Target, the putative enoyl-CoA hydratase EchA6 from Actinomycetes: MARIALNRPSRLNAVIPQLVRELLEAIEQADRSGARVIVLSGRGRSFSSGYDLKHEVVGSPPDNERTERLSRIQALTTRLRNSPSCVIAQVHGYALGAGAELALAADFVVAAEDAVFGFPEVEAGLSVTGGVSAILPRLIGPARARRMMILGERVDGQQAYEMGLVSHVATAADLPAVVNALAETVRSRPVRAVEGAKRLLEEGTWTDLATALDAEVRFALRAQDSGEALAAQQRFDARSSGSQAEGA

Starting binder, a 124-residue nanobody (VHH): QVQLVESGGGLVQPGGSLRLSCAASGFDLKLYVLGWFRQDPGKEREFVAALDVPRDETAYADSVKGRFTISRDNAKNTLYLQMNNPKPEDTAVYYCARALDFEGAPDPEDVAYWGQGTQVTVSS

Folding the sequences together gives this model.
Amino acid sequence: MARIALNRPSRLNAVIPQLVRELLEAIEQADRSGARVIVLSGRGRSFSSGYDLKHEVVGSPPDNERTERLSRIQALTTRLRNSPSCVIAQVHGYALGAGAELALAADFVVAAEDAVFGFPEVEAGLSVTGGVSAILPRLIGPARARRMMILGERVDGQQAYEMGLVSHVATAADLPAVVNALAETVRSRPVRAVEGAKRLLEEGTWTDLATALDAEVRFALRAQDSGEALAAQQRFDARSSGSQAEGA
Amino acid sequence: QVQLVESGGGLVQPGGSLRLSCAASGFDLKLYVLGWFRQDPGKEREFVAALDVPRDETAYADSVKGRFTISRDNAKNTLYLQMNNPKPEDTAVYYCARALDFEGAPDPEDVAYWGQGTQVTVSS
């Protein structure tokens, strides 16, 4: 298990270029270490308030620099969704703009009841990143996605859970325990089966049915070759057969 | 269709009290940072008080600390400014505001939506 905490608490963990680079490096290190689960969280009072709107409005760097900054933000989504780890976002306080985009790139989002999700980009004259224009309507439907993205409507963690924006909700006090229990459940599953399920879900989201059916055959064969099913069956057979006490 | 409608302004004596109200519609007040600004004729709007409703945290301009209190009623979707012990220099048009997103005391440039304003006059 790798724990990655956003550590700009005095700025509500605003998504600045340095934070993006450090986060990409941390995800890469977690992947290289063979982590089963990555838990994303924020230090201080919030997960992430997103862009620092005051600094984003002042000054425009050269086009190639702006493109590279945006590409790194986009790479966060790619890295998290393609990671062999199961990614859990632990969300308290604000998850706004790029902060919401980061949380929604995870496999699971566990939100405090009073957490706040939103996309203030359009109100600020900016545009969303992180693939959320495609991800958000798949989570909550196109009508609700337009209310959040175009109209800037926010939801709390309970509302987010009820509409399907997040997978889990907890009181602020129980939030770490719920995340740890979810992480332990994931870690109790066979590693290759979990990795395969994540890949199939991601590929299936972005492809046609015929391609998804072919991918399922590949991953089923990979799972059979991993030995995880055989090991599980052997444990069941040993327990179920009741050892033939051997008088020999 | 975000609207902020102020009320409760008027004439008040020095040392008295007045409560301004801001009825919010078109959004759920409890999910935002809200505040009060004021403006003298011919001057720019100045910050008075802010409430980060989700975090339940307040900020005040130094000139009003200890005298003014920002609060809300989530059920009525209404923001308040309790003005105790007002001074003649508190005379201004008071505006309810919804900030985009920030920590601390917002600048007028960080405000996404303004109310129409309510006049407060402290007699001298």

The site on the target combines nonpolar and aromatic side chains (Leu12, Leu53, Tyr94, Val116, Ala124) with charged ones (Arg11, Arg45, Lys54, Glu123) and a loop running from Gly152 to Asp156. The nanobody meets it with three binding loops, CDR1, CDR2 and CDR3. Numbering is sequential along each chain and follows no antibody scheme.

Each variant makes replacements in the template, the best binder so far. All structures and outcomes are model predictions, untested by experiment.

## Variant 1

Problem: Would the variant with Pro54Trp and Leu100Ile be a stronger or a weaker candidate for binding the target?

Solution: Much weaker, the prediction suggests. In the template, CDR2 Pro54 rests against target Tyr94 and Val116, while CDR3 Leu100 lies against target Leu53 and makes a backbone hydrogen bond to Arg154. The variant cannot be placed reliably on the target. Tryptophan may be too bulky, or isoleucine's branch next to the backbone may disturb CDR3.

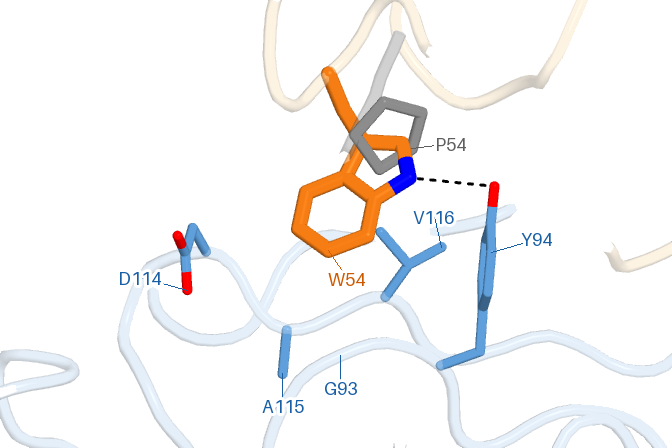
Pro54Trp near target Tyr94 and Val116, with the old side chain gray, the new one orange and target residues blue. Dashes in these pictures mark polar contacts in a single prediction; the text follows the consensus of the predictions, so the two can differ.

## Variant 2

Problem: Would Pro54Glu with Asp110Gly be a gain or a loss for binding?

Solution: A predicted loss, with no dependable bound structure. Glutamate puts a charge where proline meets target Tyr94 and Val116, and glycine removes the CDR3 carboxylate that forms a salt bridge with target Lys54. Either change could be responsible.

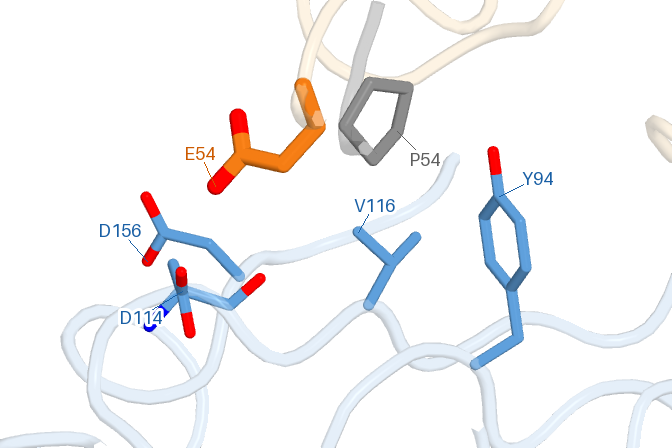
Pro54Glu with target Tyr94, Asp114, Val116 and Asp156.

## Variant 3

Problem: Does combining Asp52Thr with Phe102Tyr hurt binding?

Solution: Yes, modelled binding suffers. CDR2 Asp52 packs against target Tyr94 and hydrogen-bonds to it, whereas threonine only grazes Tyr94 and Arg45. Binder Val53 takes over from Pro54 against target Tyr94 and Val116, suggesting that the loop shifts. In CDR3, Phe102 has no lasting contact, and tyrosine merely brushes target Leu12. The lost hydrogen bond is a plausible cause, though Tyr102 may contribute.

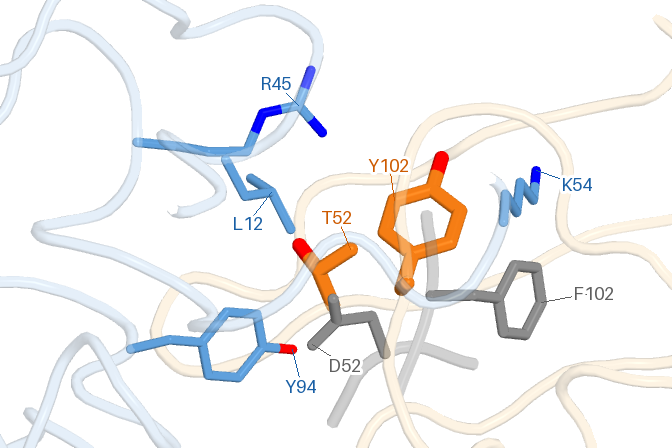
Asp52Thr and Phe102Tyr with target Leu12, Arg45, Lys54 and Tyr94.

## Variant 4

Problem: True or false: Leu31Pro with Leu100Val strengthens binding.

Solution: False; predicted binding gets far weaker. In the template, CDR1 Leu31 nestles against target Val116, Arg154, Val155 and Asp156, with a backbone hydrogen bond to Arg154. Proline restricts the backbone and may spoil that fit, while the shorter valine at 100 may fall short of target Leu53. The variant's placement is too uncertain to check either idea.

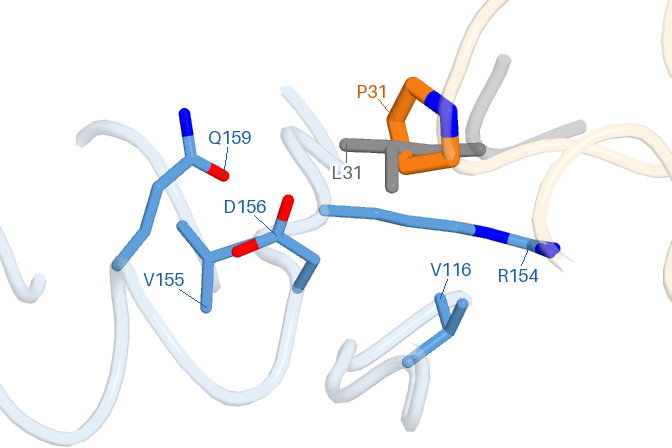
Leu31Pro with target Val116, Arg154, Val155 and Asp156.

## Variant 5

Problem: Is binding worse or better with Arg55Gln and Arg98His?

Solution: Neither; it is predicted to be about the same, so the template stays. CDR2 Arg55 lies against target Tyr94 and Arg45, bringing two positive charges together. Neutral glutamine keeps the Tyr94 contact and hydrogen-bonds to target Ser46. Meanwhile, histidine in CDR3 gives up Arg98's salt bridge to target Glu123. A gain and a loss may cancel, or both may be small.

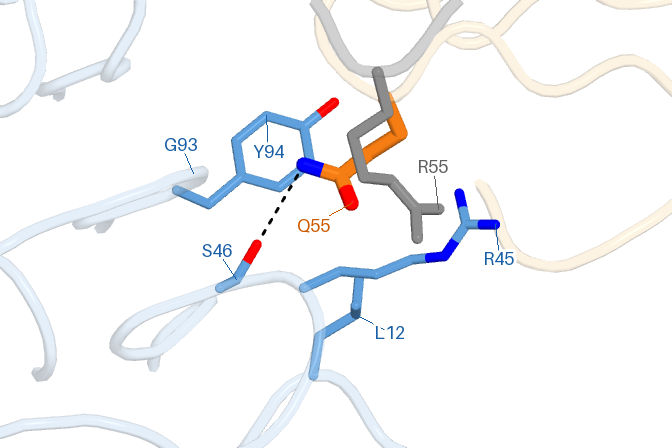
Arg55Gln with target Leu12, Arg45, Ser46 and Tyr94.

## Variant 6

Problem: Would Tyr32Lys with Asp110Lys make a stronger or a weaker candidate?

Solution: A far weaker one, by prediction, and no clear binding arrangement emerges. CDR1 Tyr32 lies against target Arg154 and hydrogen-bonds to the backbone of Gly152 and Arg154, while binder Asp110 pairs with target Lys54. In the template's orientation, each new lysine would face a positive target residue, so repulsion probably adds to the lost contacts.

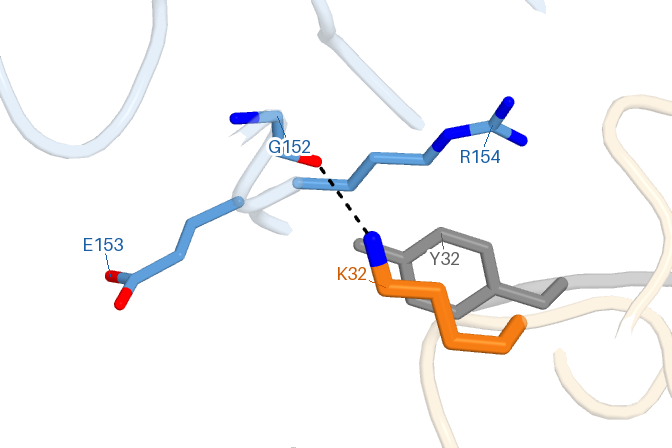
Tyr32Lys with target Gly152, Glu153 and Arg154.

## Variant 7

Problem: Would Lys30Phe with Asp52Leu be a gain or a loss?

Solution: A large loss in computed binding. Phenylalanine cannot reproduce the salt bridge from CDR1 Lys30 to target Asp156, and leucine's side chain cannot hydrogen-bond to target Tyr94. Removing these polar interactions may explain the result, although there is no trustworthy structure of the variant complex to inspect.

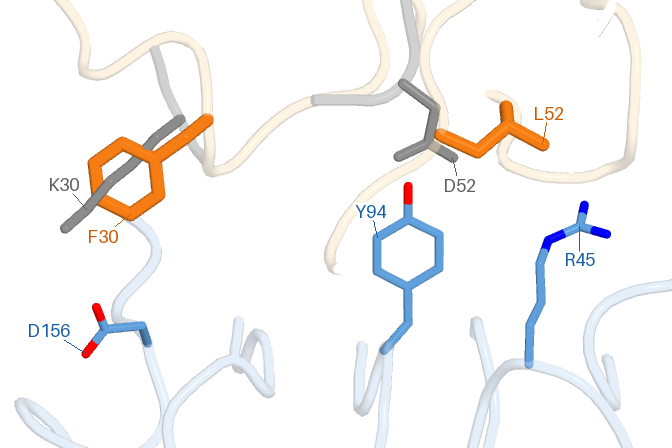
Asp52Leu and Lys30Phe with target Arg45, Tyr94 and Asp156.

## Variant 8

Problem: Does Arg98His with Phe102Tyr hurt binding?

Solution: Yes, it is expected to weaken binding. The salt bridge to target Glu123 disappears and neither new residue holds a contact, although binder Arg55 gains a hydrogen bond to the backbone of target Arg45. His98 also appears in variant 5, which breaks even. Either Gln55 compensates there, or Tyr102 carries a cost that its contacts do not explain.

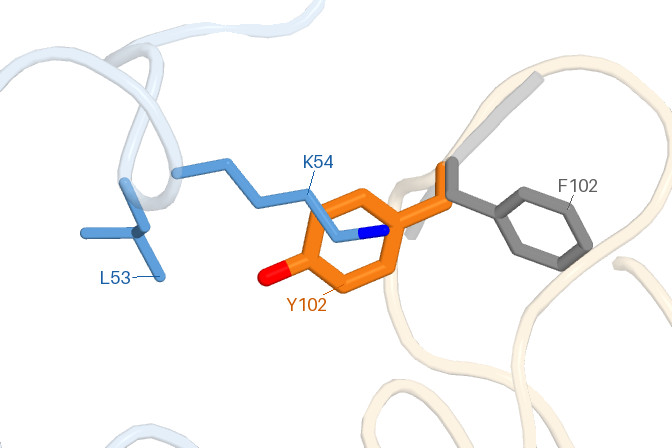
Phe102Tyr with target Leu53 and Lys54.

## Variant 9

Problem: True or false: Arg98Phe with Leu100Pro strengthens binding.

Solution: False; modelled binding drops sharply, and the binder's position becomes uncertain. Phenylalanine has no charge to pair with target Glu123. Proline removes the leucine side chain that meets target Leu53 and may bend CDR3 away from Arg154. The two effects cannot be separated here.

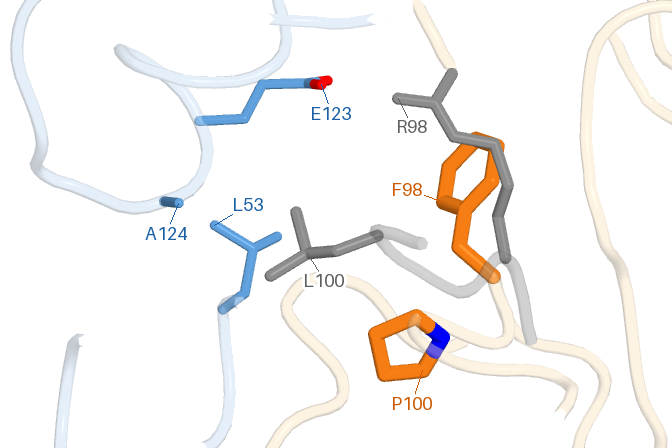
Leu100Pro and Arg98Phe laid onto the template's pose, with target Leu53, Glu123 and Ala124.

## Variant 10

Problem: Is binding worse or better with Leu31His and Asp52Ser?

Solution: Much worse in the prediction, which yields no reliable complex. Histidine brings a polar ring to leucine's place beside target Val116 and Val155. Serine is shorter than aspartate and may not reach target Tyr94. CDR1 and CDR2 may therefore loosen together.

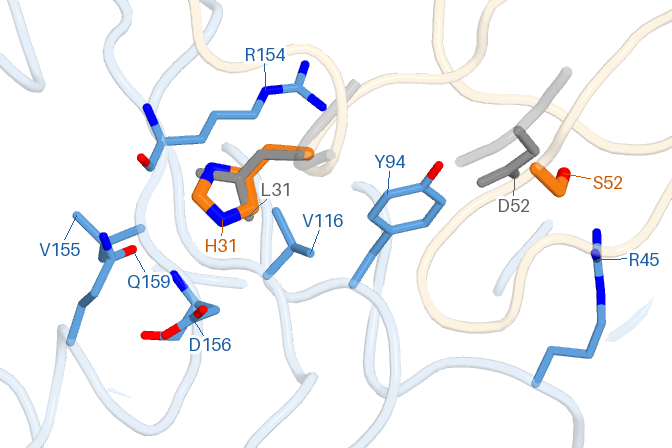
Leu31His and Asp52Ser with target Tyr94, Val116, Arg154 and Val155.

## Variant 11

Problem: Would the variant with Leu100Trp and Asp107Glu be a stronger or a weaker candidate?

Solution: Stronger, the prediction suggests, and it becomes the template. Trp100 keeps leucine's contact with target Leu53 and extends to Glu123 and Ala124, though the backbone hydrogen bond to Arg154 goes. Also in CDR3, Asp107 only skims target Lys54, and Glu107 has no stable partner. The broad tryptophan ring is thus the likelier source of the gain, but it is not tested alone.

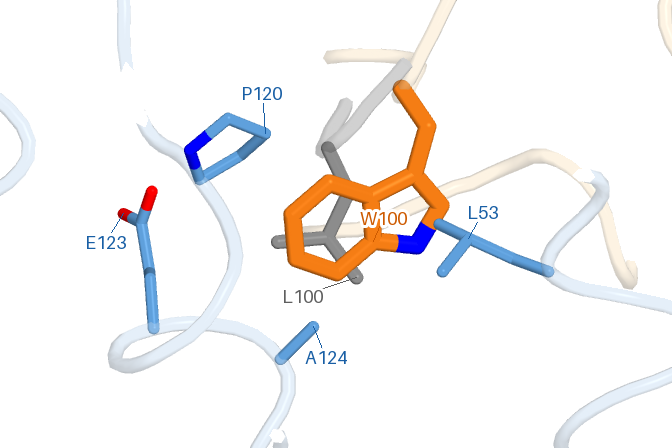
Leu100Trp with target Leu53, Pro120, Glu123 and Ala124.

## Variant 12

Problem: Would Leu31Phe with Pro54Tyr be a gain or a loss?

Solution: A large predicted loss. Phe31 keeps all of leucine's partners, while Tyr54 leaves target Tyr94 and sits against Asp114 and Val116. Elsewhere, binder Asp101 gains contact with target Leu96 and a salt bridge to Arg154, and binder Glu103 meets target Leu12. These contacts do not readily explain so large a drop. Two bigger rings beside target Val116 may strain the fit.

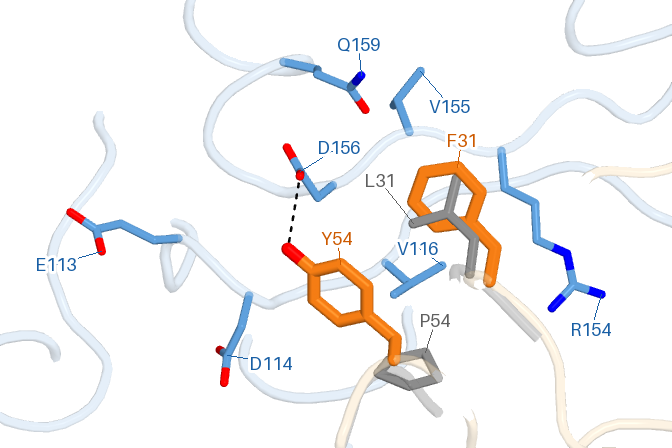
Leu31Phe and Pro54Tyr with target Asp114, Val116, Arg154 and Asp156.

## Variant 13

Problem: Does Lys30Arg with Arg55Leu hurt binding?

Solution: No, it is predicted to help, and both replacements join the template. In the outgoing template, Lys30 no longer holds target Asp156, and arginine restores that salt bridge. Leu55 gives up Arg55's hydrogen bond to the backbone of target Arg45, but still lies against that residue and adds Leu12 and Tyr94. Binder Tyr113 loses its hydrogen bond to target Glu123. Longer reach at 30, uncharged packing at 55, or both may outweigh these losses.

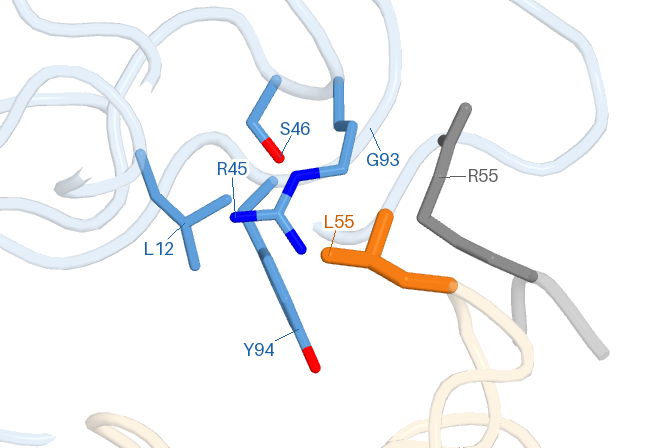
Arg55Leu with target Leu12, Arg45 and Tyr94.

## Variant 14

Problem: True or false: Glu57Asp with Asp101Asn strengthens binding.

Solution: True, computed binding improves, and this variant becomes the template. In CDR2, the shorter Asp57 keeps the salt bridge to target Arg45 without glutamate's packing. In CDR3, position 101 loses its charge and trades a faint contact with target Leu53 for one with Lys54.

Elsewhere, binder Leu55 gains a backbone hydrogen bond to target Arg45, binder Glu107 pairs with target Lys54, and binder Tyr32 loses its bond to target Gly152. The benefit may come from the loops settling differently, and neither replacement can be credited alone.

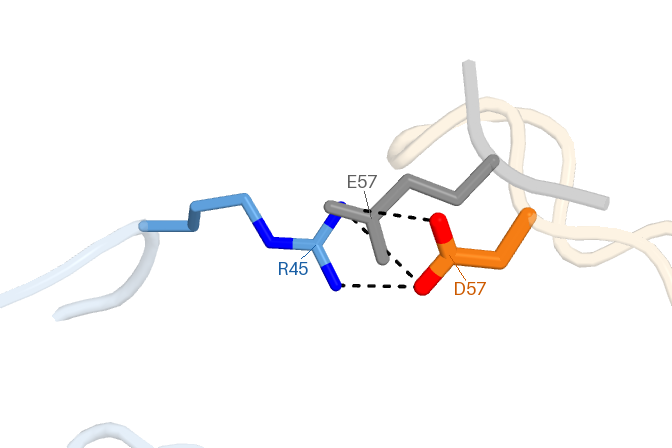
Glu57Asp with target Arg45.

## Variant 15

Problem: Is binding worse or better with Leu31Asp and Tyr32Asp?

Solution: Far worse, as modelled, with no convincing placement on the target. Both original residues pack against target Arg154 and form hydrogen bonds with it. Aspartates might attract that arginine, but they lack the nonpolar surface of leucine and tyrosine, and nearby target Glu153 and Asp156 may repel them.

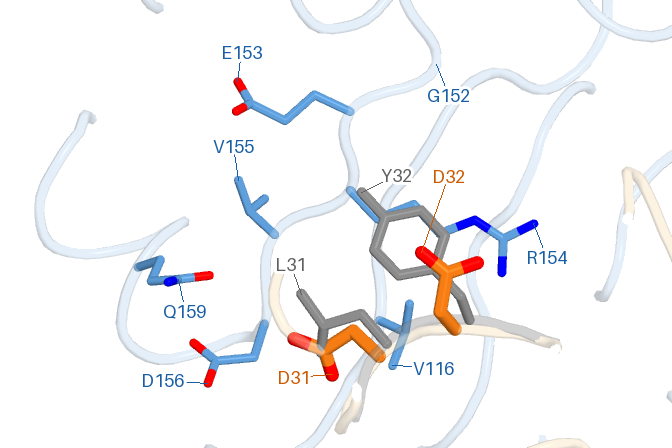
Leu31Asp and Tyr32Asp laid onto the template's pose, with target Val116, Glu153, Arg154 and Asp156.

## What the target wants

The best design is variant 14, which carries Lys30Arg, Arg55Leu, Glu57Asp, Leu100Trp, Asp101Asn and Asp107Glu. It is predicted to bind far better than the starting nanobody, and its interface is modelled with confidence.

Final sequence: QVQLVESGGGLVQPGGSLRLSCAASGFDLRLYVLGWFRQDPGKEREFVAALDVPLDDTAYADSVKGRFTISRDNAKNTLYLQMNNPKPEDTAVYYCARAWNFEGAPEPEDVAYWGQGTQVTVSS

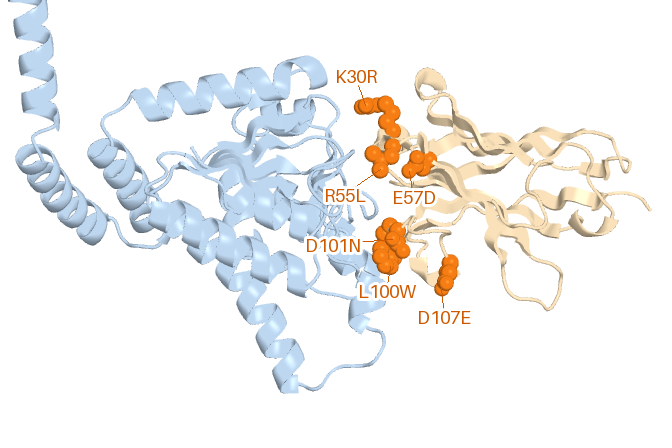
The final complex, with the target pale blue, the binder pale orange and side chains that differ from the start as orange spheres.

Because the replacements come in pairs, lessons about single positions are inferences. The predictions favor keeping binder Leu31 and Tyr32 against the target loop around Arg154, binder Asp52 hydrogen-bonded to target Tyr94, and the compact Pro54 against target Tyr94 and Val116. They also favor leucine at 55, beside target Leu12, Arg45 and Tyr94, and a broad aromatic ring at 100, across target Leu53, Glu123 and Ala124.

Around this packing, the favored design matches charges. Binder Arg30 and Arg98 meet target Asp156 and Glu123, respectively. Binder Asp57 meets target Arg45, and binder Glu107 and Asp110 share target Lys54. Binder Glu103 pairs with target Arg11, despite lying near the target's own Asp52.

The predictions argue against bulk or charge at binder position 54, isoleucine, valine or proline at 100, tyrosine at 102, and removing the acid at 52 or 110. They especially favor leaving Leu31 and Tyr32 alone, since every variant that changes either fares far worse.